The target is a putative quinol monooxygenase from Sphingomonadaceae.

Target sequence: MHALFLTHSSTPGRRDELEAVWRRHMMPAIDANDGHLVYIYSFGTDPDTVGAFQLYRSKEDADAFVQSPAYLAYLNEARPLLAHDPDVTILEPRWVKGA

Starting antibody Fv, numbered sequentially along each chain: VH: QVQLQQSDAELVKPGASVKISCKASGYVFALSFFHWVKQKPEQGLEWIGYIKLYDGGTKYNEKFKGKATLTADKSSSTAYMQLNSLTSEDSAVYFCKMWPFDYWGQGTTLTVSS VL: DIVMTQSQKFMSTSLGNRVSVTCKASQNIKYFLAWFQQKPGQSPKTLIYSASTRHSGVPDRFTGSGSGTDFTLTINNVQSEDLAEYFCQQTKSFPYTFGGGTKLEIK

Computed backbone of the complex, before any changes:
């Protein structure tokens, strides 16, 4: 198993637009992807932040999804809504409940 | 816009090692992958592997394990490929390519001659 | 490994014609196919990814089609700058593999 945690920062006041882009491109692709075991899309307490926790079946599945057409389509539409690049944390799961 | 600049052509003797660089300039996405491709005249293209700039994680074509070693320097946005125990079969043009958006380097010609 | 076959090594055409370059995968690769153009003395350039999506800046006279095992790159209204070699690559399974290439000559 392989996990990623991404933090996105929208430009001020544009987090709802960023979510709409994610729902259009990422959500259907994640839902259809057997390589995703868990995906949690969350709003931060800061009004402009989004956190996305992702649990993948393998590192190779994570690498493949990041290189997918859906991810590229998301990046193309999301970029003008982002204040900066997402922060990425790579995680090794040591214990999982409910997966 | 991103531009990939590869190191200069190399002329080396059999048995030597070489380290080819690929430096990205401009905006580099945090989850970028640097792919390496070998092109021999009349033999087409072979995928060598990739390295992730962010965490140094690699994936290799099994054919190139032990021949190629991929490394990266995140602070300079530079990927490296070391080729070991060179033979005439390693004479080729080597390209780097950065995902996302598929930026290609100009290629590095390696000539291994006796 | 997934073998990618471009059965025609050479093709010849005239300016303004329509030409089709084919690529066949040895097993189902869904839409995970890219097309590249390489002009003499240059690095490859990505034309098409995901079988049918044009890369940024690629003229719309280049179209990709197909899925599964049979794929086609179609060049409409061939121009003199289209003199190049064309490669397909599958990106479904490691190792990623390329077709043998098709050289387009323009007369």
């Amino acid at each position: 198993m392989h996990a990623l945690f991404l933090t996105h920062s929208s430009t001020p006041g544009r987090r709802d637009e960023l979510e709409a882009v994610w729902r259009r491109h990422m959500m259907p692709a994640i839902d259809a992807n057997d390589g995703h075991l868990v995906y949690i899309y969350s709003f931060g307490t800061d009004p402009d932040t989004v956190g996305a926790f992702q649990l993948y079946r393998s590192k190779e599945d994570a690498d493949a999804f990041v290189q997918s057409p859906a991810y590229l389509a998301y990046l193309n539409e999301a970029r003008p809504l982002l204040a900066h690049d997402p922060d990425v944390t790579i995680l090794e799961p040591r214990w999982v409940k409910g997966a | 816009q991103v531009q990939l600049q590869q190191s200069d052509a190399e002329l080396v003797k059999p048995g030597a090692s070489v380290k080819i660089s690929c430096k990205a300039s401009g905006y580099v996405f945090a989850l970028s992958f640097f792919h390496w491709v070998k092109q021999k005249p009349e033999q087409g293209l072979e995928w060598i592997g990739y390295i992730k700039l962010y965490d140094g994680g690699t994936k290799y074509n099994e054919k190139f394990k032990g021949k190629a070693t991929l490394t990266a320097d995140k602070s300079s946005s530079t990927a490296y490929m070391q080729l070991n125990s060179l033979t005439s079969e390693d004479s080729a043009v080597y390209f780097c390519k950065m995902w996302p958006f598929d930026y290609w380097g100009q290629g590095t010609t390696l000539t291994v001659s006796s | 490994d997934i073998v990618m076959t471009q059965s025609q090594k050479f093709m010849s055409t005239s300016l303004g014609n329509r030409v089709s370059v084919t690529c066949k995968a040895s097993q189902n690769i869904k839409y995970f196919l890219a097309w590249f153009q390489q002009k003499p003395g240059q690095s490859p350039k990505t034309l098409i990814y995901s079988a049918s999506t044009r890369h940024s800046g690629v003229p719309d006279r280049f179209t990709g089609s197909g899925s599964g095992t049979d794929f086609t790159l179609t060049i409409n209204n061939v121009q003199s700058e289209d003199l190049a070699e064309y490669f397909c690559q599958q990106t479904k399974s490691f190792p990623y593999t390329f077709g043998g290439g098709t050289k387009l000559e323009i007369k």

All structures here are predictions, and every statement about binding is computed from their interfaces rather than measured.

The first variant mutates heavy-chain Phe29 to Trp, in CDR-H1, and predicted affinity increases. The starting design has no reliable docking position, whereas the variant settles with Trp29 against target Tyr71, Leu75, Arg79, Leu82 and Pro86. The larger indole ring probably anchors the loop by covering this mostly nonpolar patch. The mutation is kept.

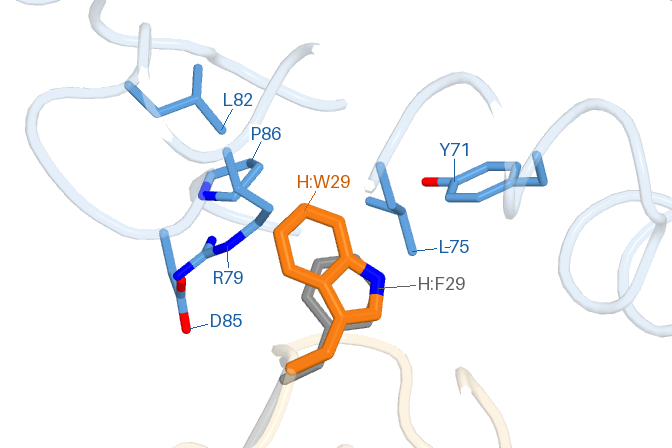
Heavy-chain Phe29 to Trp, with the old side chain in gray, the new one in orange, and target residues including Tyr71, Leu75 and Pro86 in blue. Only one of the repeated predictions is pictured each time, with dashes for its possible hydrogen bonds; only those that persist from model to model count as bonds in the text.

Changing heavy-chain Tyr27 to Lys and Phe33 to Asn is predicted to impair binding severely. In the best design so far, Tyr27 lies against target Arg79 and hydrogen-bonds to Asp85, while Phe33 covers target Asp63, Val66 and Gln67. With both CDR-H1 rings gone, the complex cannot be modelled reliably, though either loss could be responsible.

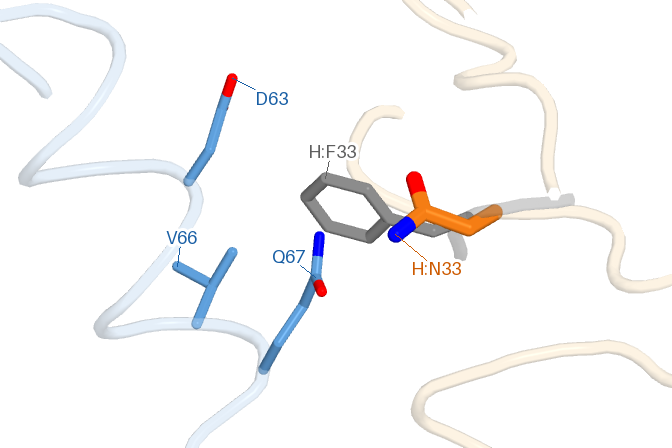
Heavy-chain Phe33 to Asn beside target Asp63, Val66 and Gln67.

With heavy-chain Leu31 mutated to Met, the modelled interaction gets weaker. Leu31 rests on target Val66, in a helix, and Val88, in a strand. Methionine is also hydrophobic, but its flexible, unbranched chain may fit less well in these surroundings. The variant's placement is too uncertain to confirm this, and Leu31 stays.

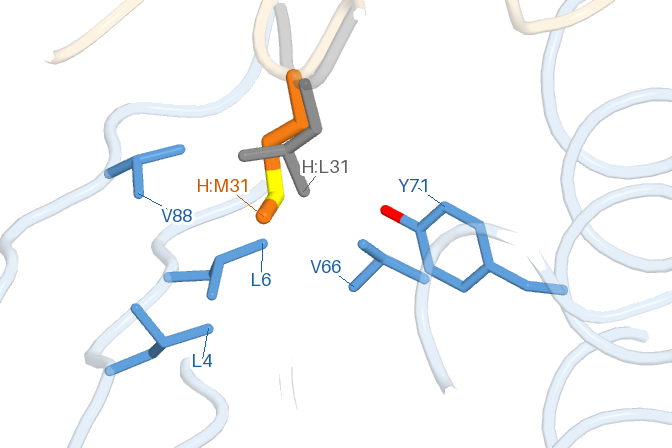
Heavy-chain Leu31 to Met near target Val66, Tyr71 and Val88.

Mutating heavy-chain Lys52 to Tyr, in CDR-H2, leaves predicted affinity about the same. Lys52 forms a salt bridge with target Asp63 but also sits near the positive charge of target Lys59, so removing it may cancel an attraction and a repulsion together. Tyrosine only grazes these residues and Val66. Elsewhere, the heavy-chain Ala30 backbone gains a hydrogen bond to target Asp85 and light-chain Phe94 reaches target Glu60, while heavy-chain Leu31 leaves target Val66. The mutation is not kept.

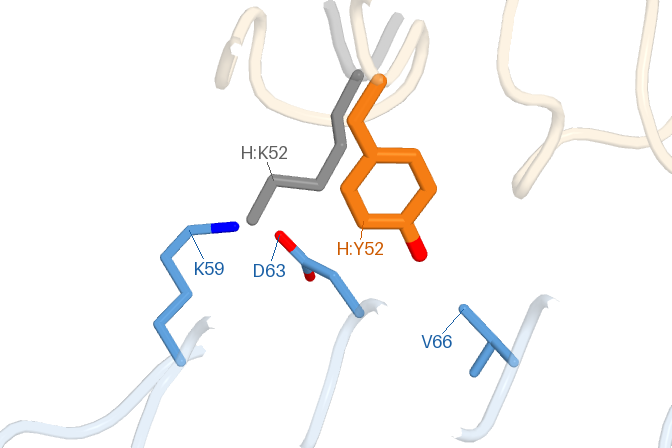
Heavy-chain Lys52 to Tyr with target Lys59, Asp63 and Val66.

The next variant changes heavy-chain Phe33 to Trp and Phe101 to Tyr, and predicted affinity decreases. Phe33 normally sits on target Asp63, Val66 and Gln67, and Phe101, in CDR-H3, on target Leu72, Leu75 and Asn76. Extra bulk at the former or a hydroxyl at the latter could disturb the fit, but no dependable structure emerges to show which. Both phenylalanines remain.

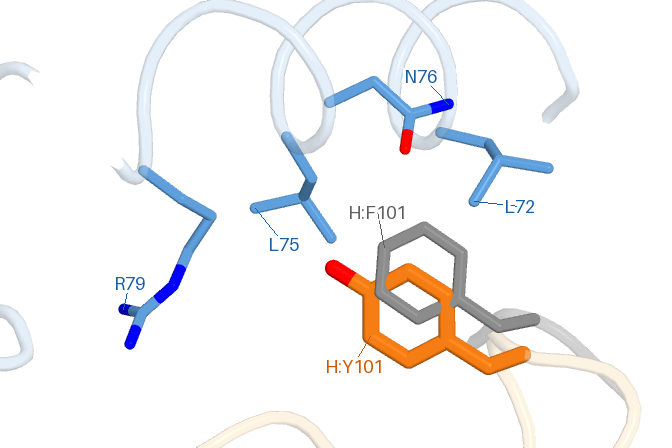
Heavy-chain Phe101 to Tyr, overlaid on the earlier design's pose, with target Leu72, Leu75, Asn76 and Arg79.

Mutating heavy-chain Tyr50 to Thr makes the modelled interaction much weaker. This CDR-H2 tyrosine hydrogen-bonds to target Asp63, and without it the antibody has no well-defined position. Threonine also carries a hydroxyl, but on a side chain probably too short to reach the carboxylate or fill the space the ring occupies. Tyr50 is retained.

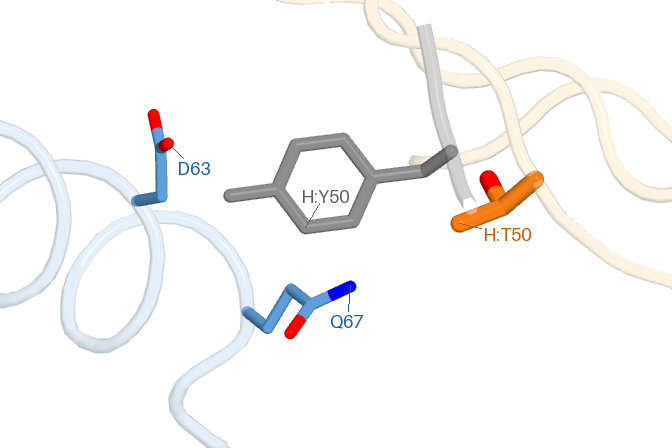
Heavy-chain Tyr50 to Thr beside target Asp63 and Gln67.

Together, heavy-chain Lys59 to Asn and light-chain Tyr49 to Trp are predicted to strengthen binding. Heavy-chain position 59 makes no consistent contact with either side chain. At light-chain position 49, in the framework, tyrosine meets target Leu72, whereas tryptophan extends to Pro69 as well. Wider coverage of this hydrophobic helix surface is a plausible explanation, although the mutations are not tested separately. Both are carried forward.

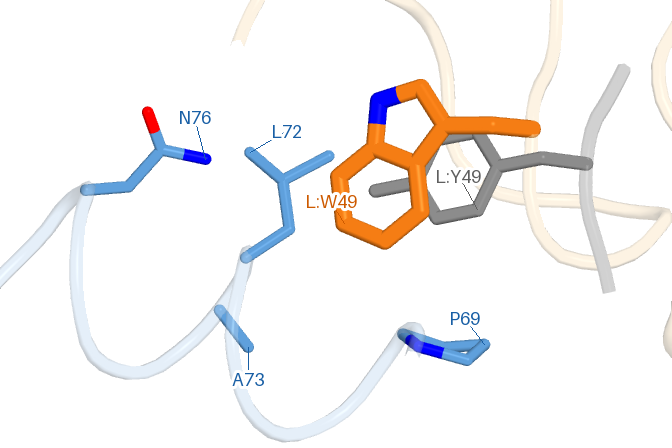
Light-chain Tyr49 to Trp with target Pro69, Leu72, Ala73 and Asn76.

When light-chain Ser50 is mutated to Gly, in CDR-L2, predicted affinity increases. Serine presses against target Pro69, while glycine hardly meets it, so added contact does not explain the gain. Removing a polar side chain from beside the nonpolar proline ring may relieve crowding or avoid burying an unpaired hydroxyl. Gly50 joins the best design so far.

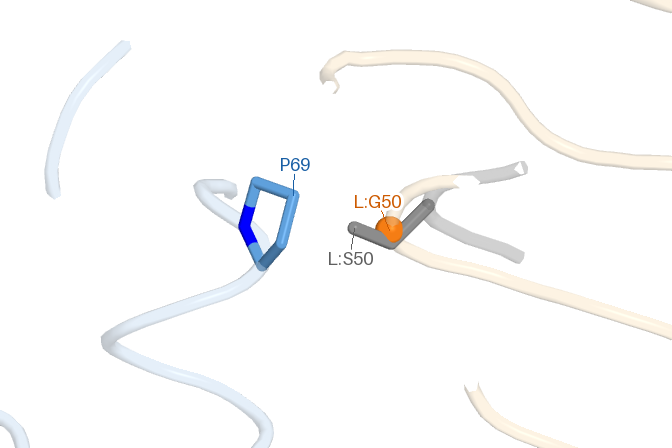
Light-chain Ser50 to Gly beside target Pro69.

Changing light-chain Phe32 to Trp and Gly50 to Glu is predicted to weaken binding sharply. Trp32, in CDR-L1, touches target Ser68 and Pro69 just as phenylalanine does, and Glu50 now lies against Pro69. Meanwhile, heavy-chain Trp99 loses target Val66 and Tyr71, and light-chain Trp49 loses target Ala73. Added bulk or charge around the proline may shift the antibody out of place. Neither mutation is kept.

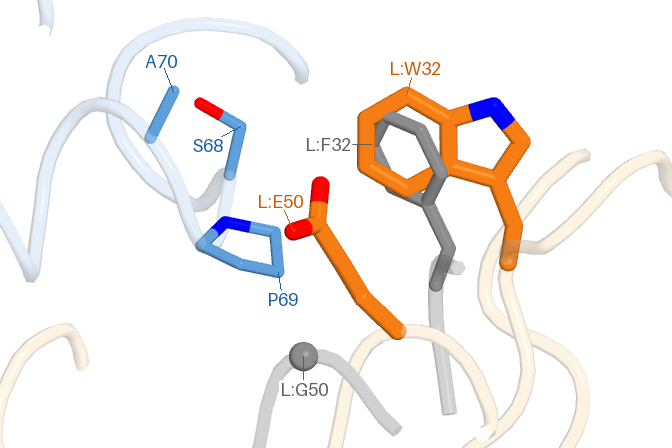
Light-chain Phe32 to Trp and Gly50 to Glu with target Ser68, Pro69 and Ala70.

A variant with heavy-chain Phe33 to Leu and Tyr50 to Leu shows a large decrease in predicted affinity. The original rings both lie against target Asp63, with Phe33 also covering Val66 and Gln67. Leucine is hydrophobic, but it offers neither a flat face nor the hydroxyl that Tyr50 directs at Asp63. No convincing complex forms in the model, and both rings stay.

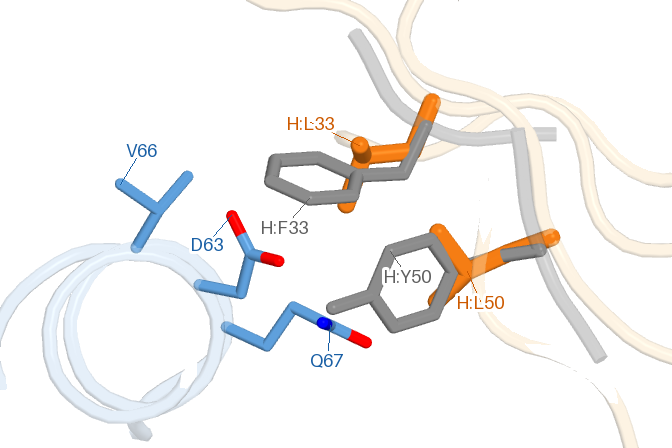
Heavy-chain Phe33 to Leu and Tyr50 to Leu near target Asp63, Val66 and Gln67.

With heavy-chain Trp29 to Phe and Phe33 to His, the modelled interaction gets far weaker. Trp29 has been covering target Leu75, Asp85 and Pro86, and Phe33 target Asp63, Val66 and Gln67. The variant cannot be placed with confidence. Undoing the earlier gain at position 29 could account for this, so it says little about the more polar histidine alone. The best design so far is unchanged.

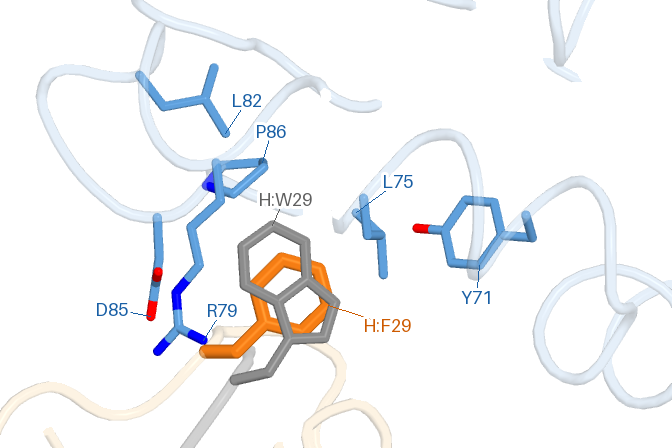
Heavy-chain Trp29 to Phe with target Tyr71, Leu75, Asp85 and Pro86.

Mutating heavy-chain Asn59 to His and light-chain Trp49 to Phe is predicted to impair binding. Asn59 brushes target Glu60, whereas histidine has no lasting partner. Phe49 meets the same target residues as tryptophan, Pro69, Leu72 and Ala73, though its smaller ring may cover them less fully. Heavy-chain Phe101 gains target Asn76, and light-chain Phe94 loses target Ala64. These shifts give no clear cause, and the variant is dropped.

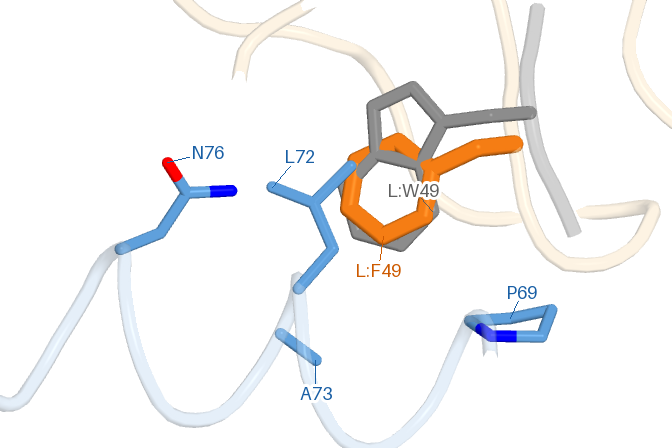
Light-chain Trp49 to Phe against target Pro69, Leu72 and Ala73.

Combining heavy-chain Leu31 to Met with Tyr54 to Leu increases predicted affinity. Met31 keeps target Val88 but gives up Val66. In CDR-H2, Tyr54 touches target Ile90 alone, while leucine reaches Val88 too, a suitable match between aliphatic side chains. Heavy-chain Trp29 also gains Val88 and a hydrogen bond to the target Pro86 backbone. Since Met31 alone is unfavorable in an earlier design, the gain may come from Leu54, from the pairing, or from how Met31 suits the altered surroundings. Both mutations are kept.

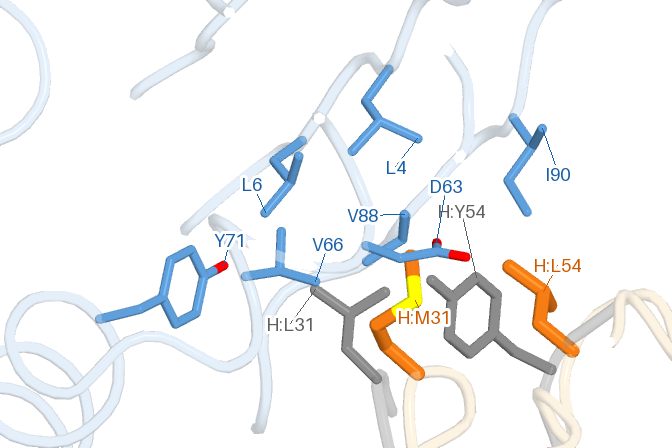
Heavy-chain Leu31 to Met and Tyr54 to Leu with target Val66, Val88 and Ile90.

Predicted affinity decreases when light-chain Phe94, in CDR-L3, is mutated to Trp. Phenylalanine spans target Glu60 and Ala64, but tryptophan keeps only Ala64. Heavy-chain Lys52 also stops packing against target Asp63 and moves away from target Lys59. The larger ring seems to fit this helix less well and to disturb its neighbors, so Phe94 stays.

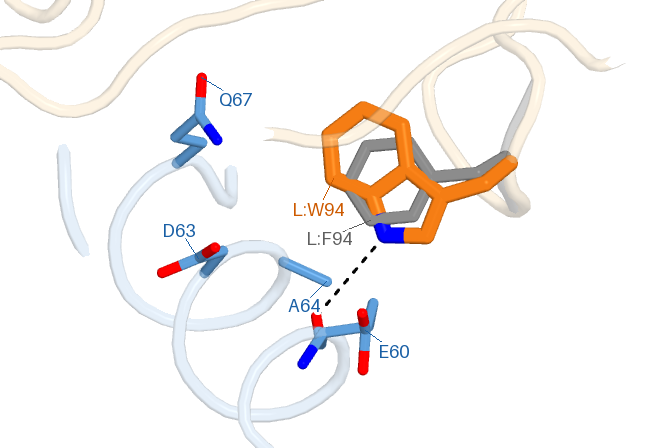
Light-chain Phe94 to Trp with target Glu60, Asp63, Ala64 and Gln67.

Changing heavy-chain Lys52 to Leu and Phe101 to Tyr has little effect on predicted affinity. Leu52 gives up both the salt bridge to target Asp63 and the repulsion from target Lys59, making only glancing contact. Tyr101 trades packing on target Leu72 and Arg79 for a hydrogen bond to Asp85. Heavy-chain Met31 gains target Val66, while heavy-chain Trp99 picks up target Leu72 but loses Val66, Tyr71 and Leu75. Gains and losses appear to balance, and the variant is not adopted.

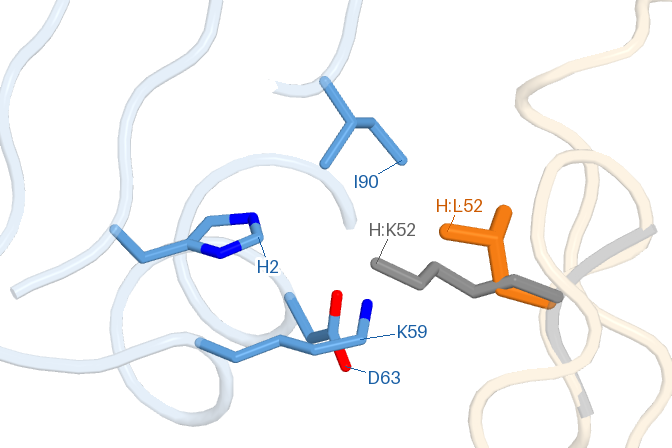
Heavy-chain Lys52 to Leu with target His2, Lys59, Asp63 and Ile90.

The best design overall carries heavy-chain Trp29, Met31, Leu54 and Asn59, with light-chain Trp49 and Gly50. It has a confidently modelled interface and is predicted to bind far more strongly than the starting design.

Final sequence: VH: QVQLQQSDAELVKPGASVKISCKASGYVWAMSFFHWVKQKPEQGLEWIGYIKLLDGGTNYNEKFKGKATLTADKSSSTAYMQLNSLTSEDSAVYFCKMWPFDYWGQGTTLTVSS VL: DIVMTQSQKFMSTSLGNRVSVTCKASQNIKYFLAWFQQKPGQSPKTLIWGASTRHSGVPDRFTGSGSGTDFTLTINNVQSEDLAEYFCQQTKSFPYTFGGGTKLEIK

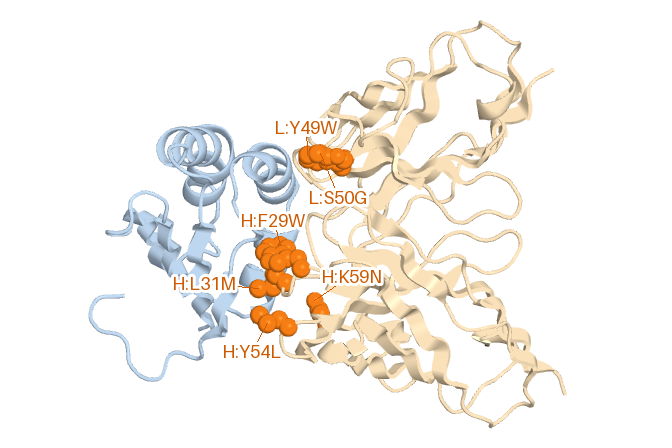
The final complex, with the target in pale blue, the antibody in pale orange and the side chains that differ from the start as orange spheres.

Against this target, the predictions favor aromatic side chains spread over its helices and the adjoining loop. Heavy-chain Trp29 covers target Leu75, Pro86 and Val88, heavy-chain Trp99 lies across target Val66, Gln67, Tyr71 and Leu75, and light-chain Trp49 meets target Pro69, Leu72 and Ala73. Around target Asp63 and Gln67, they favor heavy-chain Phe33 and the long, hydrogen-bonding Tyr50, accompanied by a hydrogen bond from heavy-chain His35 to Gln67. Aliphatic heavy-chain Met31 and Leu54, supported only as a pair, suit the target strand bearing Val88 and Ile90. The salt bridge from heavy-chain Lys52 appears dispensable.

The predictions also favor leaving room beside target Pro69, with glycine at light-chain position 50, and keeping phenylalanine at light-chain position 94. They argue against shortening heavy-chain Tyr50, enlarging light-chain Phe94, or adding bulk and charge together around target Pro69. Replacing heavy-chain Phe33 also looks risky, although every such variant carries a second mutation.